# Refining a helical minibinder against a DUF2513 domain-containing protein

The starting design was a 71-residue minibinder that laid its first and third helices against a mostly helical surface of the target, a DUF2513 domain-containing protein. All structures and binding effects described here, however plausible, were computed rather than measured.

Target sequence: MRIDKDYLKGLLEAFESSDEPQTDINKLLIAGYDHQSKEFRFHVRLLEDRNLIGRVDGLAGIGFFSTKSDDTDDPGFFDAVPLRLTASGHEFLEAIRNQEVWATLKDGFKEASMGTLVTVSKELFSRVLNKQLDKYI

Starting binder sequence: QSYAQRREDQIVELARSAAHEFLARGGRSEDEFIAFARRVLRRSGLRLDREQREEYFRLASFFFRFIRALQ

Predicted structure:
């Protein structure tokens, strides 16, 4: 499965949109992100792998448990553990919300690893901020 | 950190390092940079598949143009 940048951005926004400092899979489901879907499981693991999301309670993992079935399409099980965007998660979301950064990612990095997306967005957003600073000095 | 995640980070860092080194030596030609980036990859010993190799060169070209534009 390939990274879907629009899905990834929307998922990060769903994490941010909680009216509390935390969220969980039930709140994400209400926001339209079904934890049983293959697309959710793929993208949320990318966020975990890069420390863009984490548990509020300081425990490891995101509450996912794989069943030991040999059946195809067995999605496993998610516990409703308290989750949040990390500082890095907020920074990444801020960067990709910038229209210049987003256009560059869409045009120049159509099929890219998560490591590429995080690094390139950070570098591009830093340039945007420096251009804004130059206007004031 | 998974093997795949470590490989992603290695590719990014190598591409960034290649661009910084080439420009620091006064290099400016993108054609010469691509040849340089190929030598950097070869000497690194990283064994990349086709997709990873293509990603390395896309990243290297991005960093080259990006860092050069800041100068």
């Amino acid at each position: 499965m390939r990274i879907d940048k629009d899905y990834l951005k929307g998922l990060l926004e769903a994490f941010e949109s909680s009216d509390e400092p935390q969220t969980d899979i039930n709140k994400l489901l209400i926001a339209g992100y079904d934890h049983q879907s293959k697309e959710f499981r793929f993208h949320v693991r990318l966020l975990e792998d890069r420390n863009l999301i984490g548990r509020v309670d300081g425990l490891a993992g995101i509450g996912f448990f794989s069943t030991k079935s040999d059946d195809t399409d067995d999605p496993g099980f998610f516990d409703a553990v308290p989750l949040r965007l990390t500082a890095s998660g907020h920074e990444f979301l801020e960067a990709i919300r910038n229209q210049e950064v987003w256009a560059t990612l869409k045009d120049g990095f159509k099929e890219a690893s998560m490591g590429t997306l995080v690094t390139v967005s950070k570098e591009l957003f830093s340039r945007v901020l420096n251009k804004q600073l130059d206007k004031y000095i | 950190q998974s093997y795949a995640q470590r490989r992603e980070d290695q590719i990014v860092e190598l591409a960034r390092s290649a661009a910084h080194e080439f420009l620091a030596r006064g290099g400016r030609s993108e054609d010469e940079f691509i040849a340089f980036a190929r030598r950097v990859l070869r000497r690194s010993g990283l064994r990349l598949d086709r997709e990873q190799r293509e990603e390395y060169f896309r990243l290297a070209s991005f960093f080259f143009r990006f860092i050069r534009a800041l100068q």

On binder helix 1, E8 and D9 formed salt bridges with target R50, V12 rested on target T119, and R16 paired with target E123. On helix 3, E55 hydrogen-bonded to target S113 and T116, while L59, F62, F63 and F66 covered a surface made of target F109, T116, V120, E123, L124 and R127. Each mutant was built on the current lead, the best design up to that point.

## The R50 site and the middle of helix 3

The first mutant combined Q5->S and E8->R. Binder Q5 had touched target R50 and hydrogen-bonded to the backbone of D49, while E8, besides its salt bridge, had contacted target S113 and the backbone of G115. The pair was expected to reduce affinity sharply, and no reliable binding arrangement emerged. Repulsion between the new arginine and target R50 was a likely cause, although the serine may have contributed.

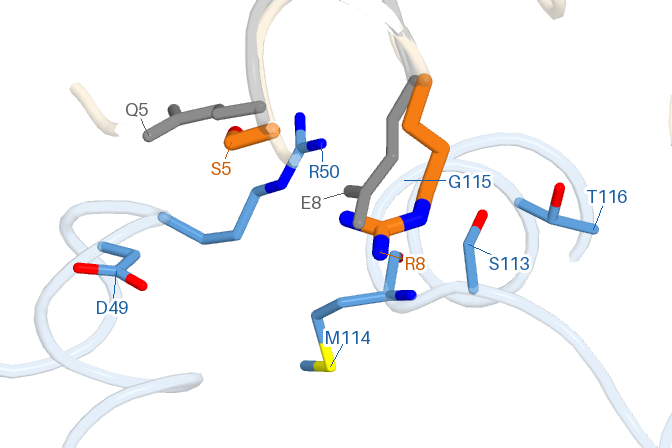
Q5->S and E8->R, overlaid on the earlier pose near target D49, R50 and S113, with old side chains in gray, new ones in orange and target residues in blue. In every panel, a dashed line is a polar contact in that particular model; the text counts only contacts that most of the models share.

F63->L replaced a ring that had lain against target E123. A reduction in affinity was expected. The leucine only grazed E123, and binder L59 lost contact with target T116, although R58 gained contact with target F109. Leucine probably lacked the reach to fill this site.

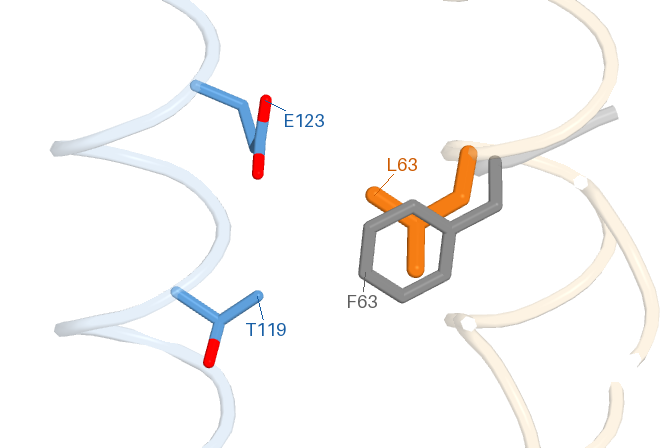
F63->L beside target T119 and E123.

L59->S put a small polar group where leucine had rested on target T116. This mutation was expected to reduce affinity greatly. The binder could no longer be placed with confidence, suggesting that the interface depended on nonpolar packing at this position.

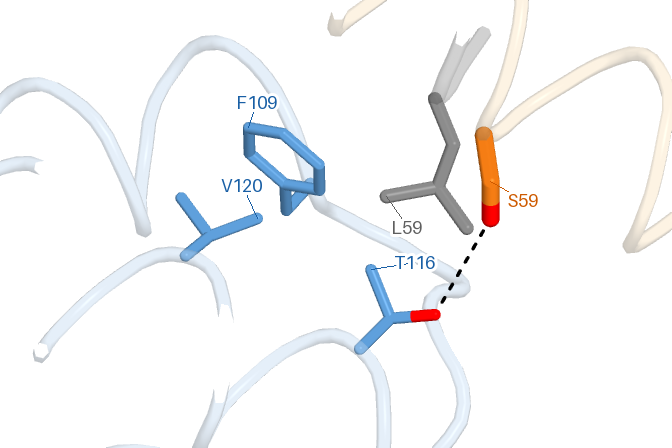
L59->S with target F109, T116 and V120.

Q5->A removed the amide side chain that had reached target D49 and R50. It was expected to enhance affinity, and the mutant became the current lead. A5 hydrogen-bonded to target R50 through its own backbone, and binder E55 settled against target S113. Alanine favors helices and has no flexible side chain to immobilize, which may have outweighed the lost glutamine contacts.

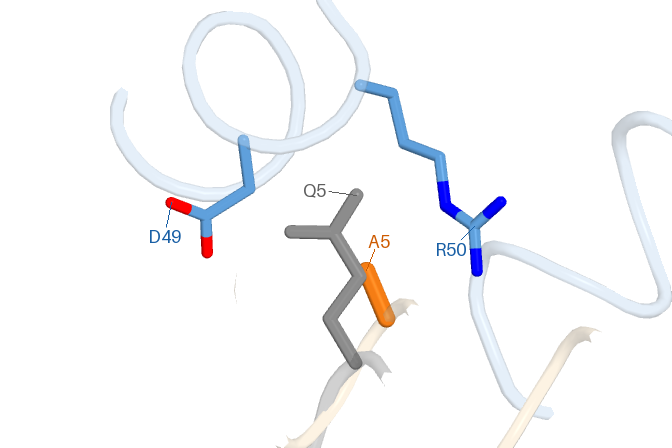
Q5->A next to target D49 and R50.

## Around the target loop from F109 to S113

E8->V and R58->N were tried together on the A5 design. E8 had linked target R50 with S113 and G115, and R58 had hydrogen-bonded to the backbone of target E111. The expected result was a large reduction in affinity, with no dependable model of the complex. Valine's inability to replace the carboxylate's polar bonds offered one explanation, but the two effects could not be separated.

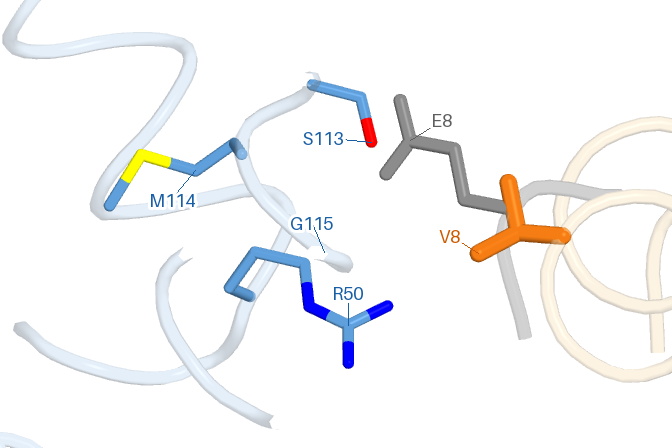
E8->V among target R50, S113, M114 and G115.

Another mutant paired E8->A with F62->H, changing the same glutamate and a ring that had nestled against target F109, V120 and L124. These mutations were also expected to reduce affinity severely, and the binder's position became uncertain. Either the missing salt bridge or a polar ring on a hydrophobic patch could have been responsible.

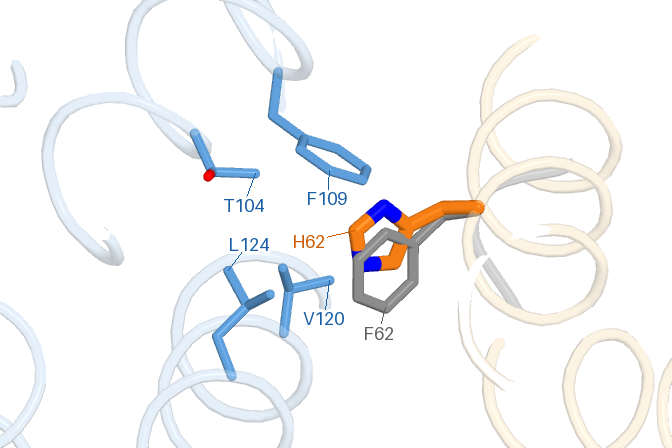
F62->H, overlaid on the earlier pose, with target F109, V120 and L124.

R58->H, made alone, exchanged the arginine that bonded to the backbone of target E111. Predicted affinity was essentially unchanged, so the current lead was retained. Histidine bonded instead to the backbone of target G108 and leaned on F109. Elsewhere, binder L70 met target R127, while E55 lost its packing against target S113. The gains and losses appeared to balance.

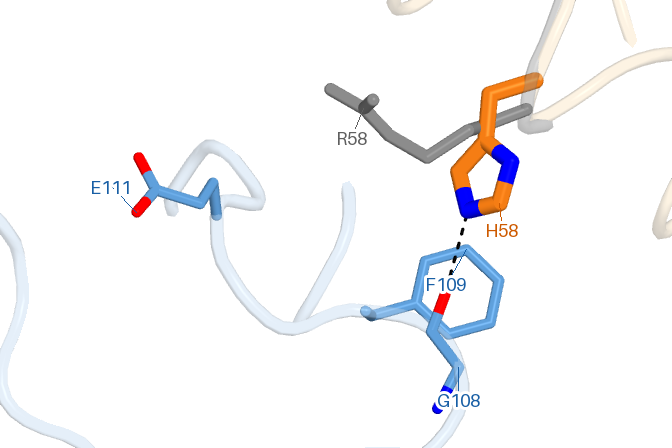
R58->H near target G108, F109 and E111.

## Along the target helix from T116 to R127

F66->W enlarged a ring that had spanned target E123, L124 and R127. The substitution was expected to reduce affinity. Tryptophan kept all those neighbors and added a hydrogen bond to E123, so the contacts did not explain the result.

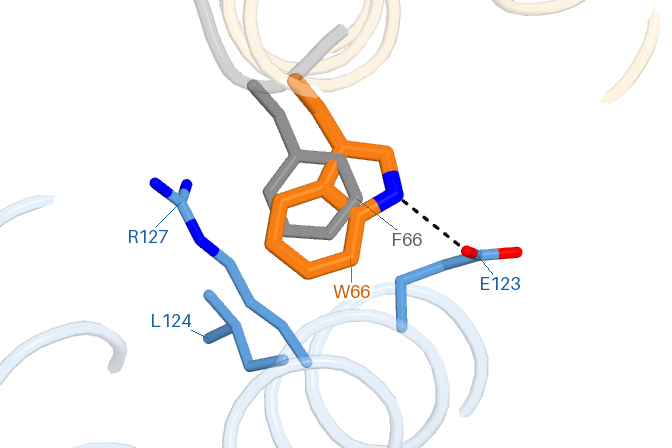
F66->W against target E123, L124 and R127.

E51->R and L59->V came together. E51 had made no lasting contact with the target, whereas L59 had sat on target T116. This combination was expected to enhance affinity greatly and became the current lead. V59 still touched T116, and R51 merely brushed target R2 and E111. New packing appeared between binder V12, R58 and F63 and target T116, F109 and V120, respectively. A shorter but still nonpolar residue at position 59 may have let both helices seat more closely, although neither mutation was tested alone.

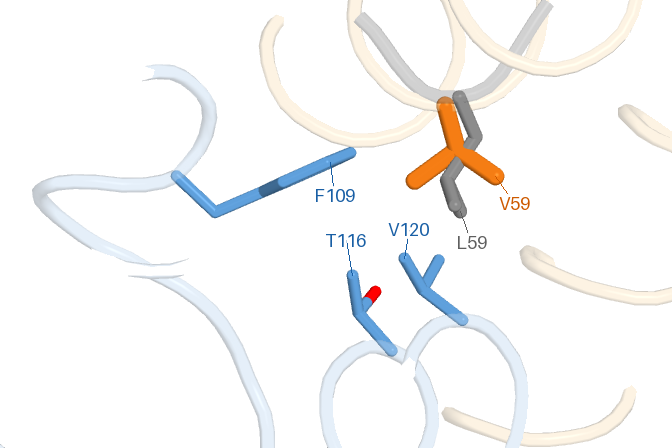
L59->V with target F109, T116 and V120.

The next mutant carried S2->R, A5->Y, V12->T and E55->N. S2 had lightly touched target D49, A5 had bonded to R50, V12 had rested on T116 and T119, and E55 had hydrogen-bonded to S113 and T116. A steep reduction in affinity was expected, and no convincing bound pose was found. Crowding by tyrosine, added polarity at position 12 and disruption of the E55 hydrogen bonds were all possible causes.

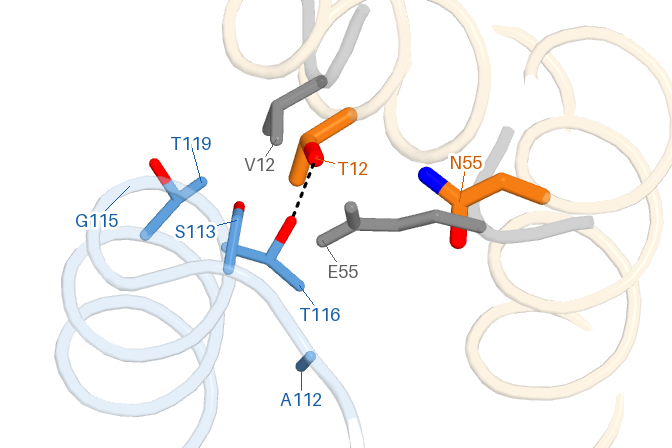
V12->T and E55->N near target S113, T116 and T119.

A4->R lengthened a helix 1 residue that had no stable partner on the target. Little change in affinity was expected, and the mutant was not adopted. The arginine only skimmed target L46, while binder A5 gained packing against target R50. Position 4 seemed too peripheral to matter much.

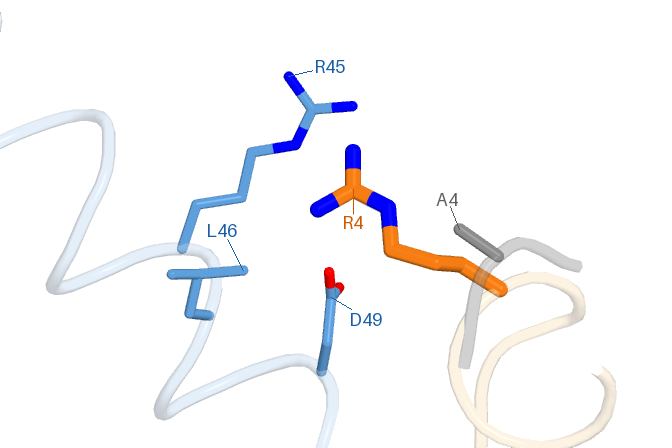
A4->R beside target R45, L46 and D49.

A4->R then reappeared with V12->I, F66->L and L70->Q. V12 had contacted target T116 and T119, F66 had covered E123, L124 and R127, and L70 had touched R127. Together the mutations were expected to enhance affinity, and all four passed into the current lead. I12 lay against target G115 and T119, L66 retained only E123, and neither R4 nor Q70 held a steady contact. Binder F62 gained target E123, F63 shifted from target V120 to T119, and R58 lost its bond to target E111. Isoleucine may have fitted better, or the smaller L66 may have let the neighboring rings adjust, but no single mutation could be credited.

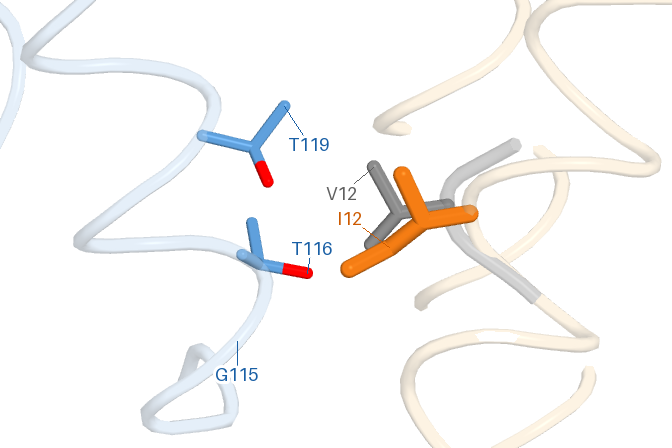
V12->I with target G115, T116 and T119.

## The polar rim and the nonpolar center

E8->Q, R51->M, E55->S and L66->Y were introduced into this design. E8 had engaged target R50, S113 and G115, and R51 had stood near the similarly charged target R2. E55 had bonded to target S113 and T116, and L66 had touched E123. The set was expected to reduce affinity markedly and gave no well-defined complex. Losing both carboxylates plausibly outweighed any relief of repulsion at position 51, and the tyrosine may also have fitted poorly.

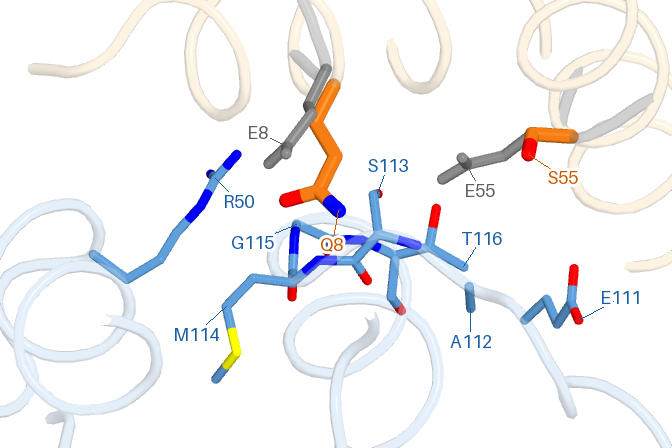
E8->Q and E55->S, overlaid on the earlier pose, with target R50, S113, G115 and T116.

V59->R placed a long, charged side chain where valine had met target T116. On its own, it was expected to reduce affinity drastically. The binder took up a different pose, in which R59 hydrogen-bonded to the backbone of target G108. The original site probably could not accommodate that length and charge, consistent with a preference for compact nonpolar residues.

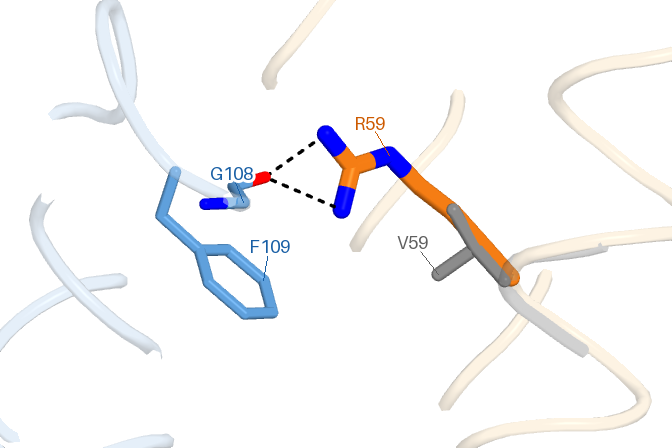
V59->R near target G108 and F109, with the old binder overlaid on the new pose.

E8->H, R16->N, R58->L and L66->R altered both helices. E8 and R16 had formed salt bridges with target R50 and E123, while R58 and L66 had rested on target F109 and E123. Here the expected reduction in affinity was large, and the binder found no trustworthy placement. Removing salt bridges at both ends of the helix 1 contact surface was a reasonable, though unproven, explanation.

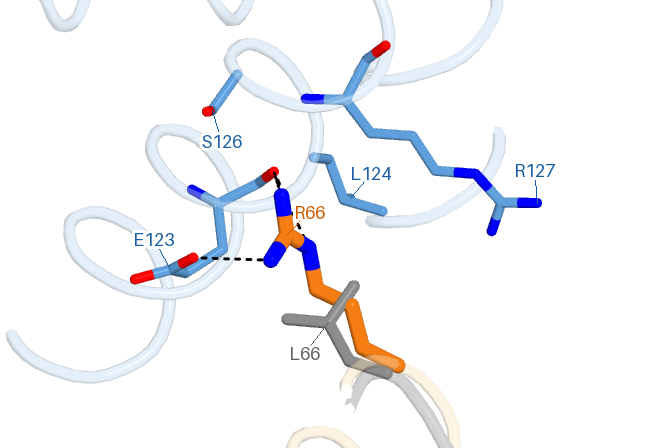
L66->R beside target E123, L124, S126 and R127.

A further mutant combined R16->Y, R51->G, R58->L and F63->R. R16 had paired with target E123, R51 had been near R2, R58 had touched F109, and F63 had covered T119 and E123. Affinity was expected to stay about level, leaving the current lead in place. Y16 lay on target T119 and E123 and hydrogen-bonded to the latter, while R63 formed a salt bridge with E123. L58 kept the F109 contact, and G51 had no steady partner. Positions 16 and 63 had apparently traded roles, preserving an aromatic ring and a positive charge beside the same glutamate.

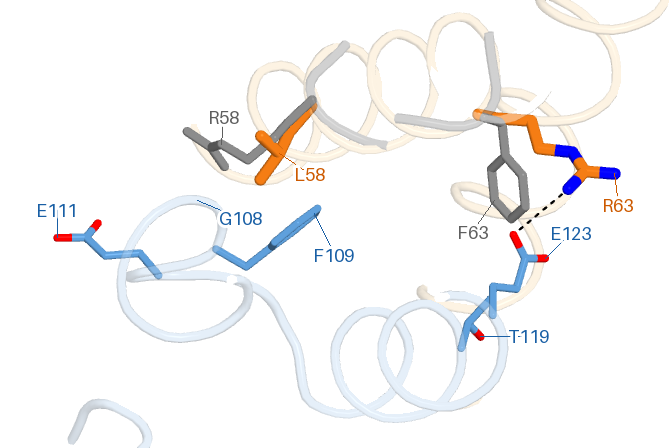
R58->L and F63->R with target F109, E111, T119 and E123.

E8->Y and F62->R replaced the glutamate paired with target R50 and the ring seated on target F109, V120, E123 and L124. They were expected to reduce affinity substantially, and no bound arrangement could be assigned with confidence. The likely costs were a broken salt bridge and a charge on a largely hydrophobic patch, in unknown proportions.

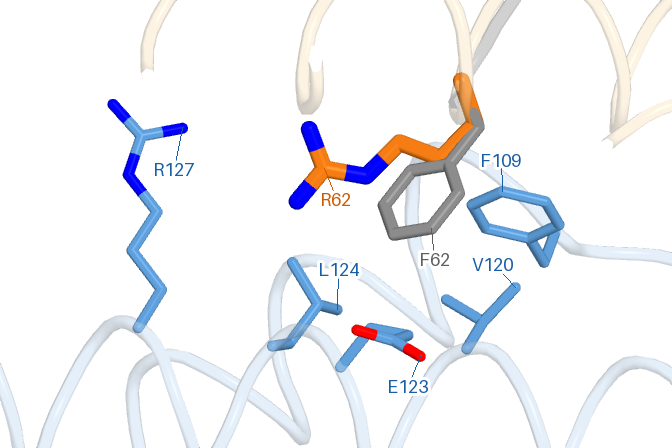
F62->R, overlaid on the earlier pose, with target F109, V120, E123 and L124.

## The interface as a whole

The best design carried A4->R, Q5->A, V12->I, E51->R, L59->V, F66->L and L70->Q. Its interface was modelled with confidence, and together these mutations were expected to enhance affinity greatly over the starting design.

Final binder sequence: QSYRARREDQIIELARSAAHEFLARGGRSEDEFIAFARRVLRRSGLRLDRRQREEYFRVASFFFRLIRAQQ

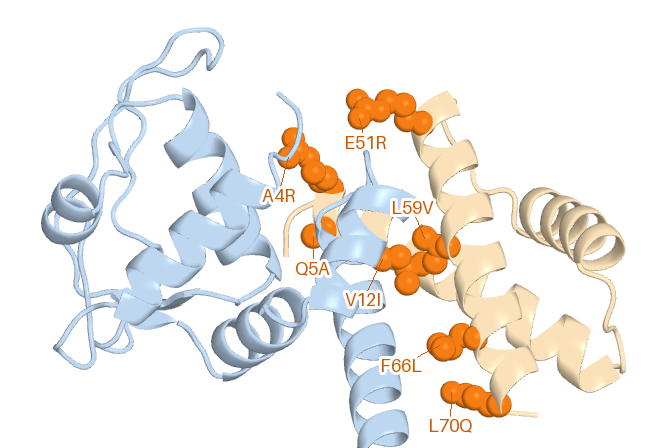
The whole final complex, with the target in pale blue, the binder in pale orange and side chains that differ from the start as orange spheres.

The predictions favored a nonpolar center, with binder I12 on target G115 and T119, a compact V59 on T116, and F62 on the patch formed by F109, V120 and L124. The evidence was clearest at position 59, where serine and arginine were each strongly disfavored. Histidine and arginine at position 62 also fared poorly, but only alongside mutations of E8.

Around that center, the predictions favored acidic E8 and D9 facing target R50, a small alanine at position 5, and E55 bonded to target S113 and T116. Every mutant lacking E8 or E55 lost much of its predicted affinity, although neither residue was changed alone and D9 was never varied. Target E123 suited an arginine and an aromatic ring at binder positions 16 and 63, in either of the arrangements tried. Positions 4 and 58 tolerated some change. The substitutions to avoid, by these predictions, were polar or charged residues in the center, replacements for E8 and E55, leucine alone at position 63 and tryptophan at position 66.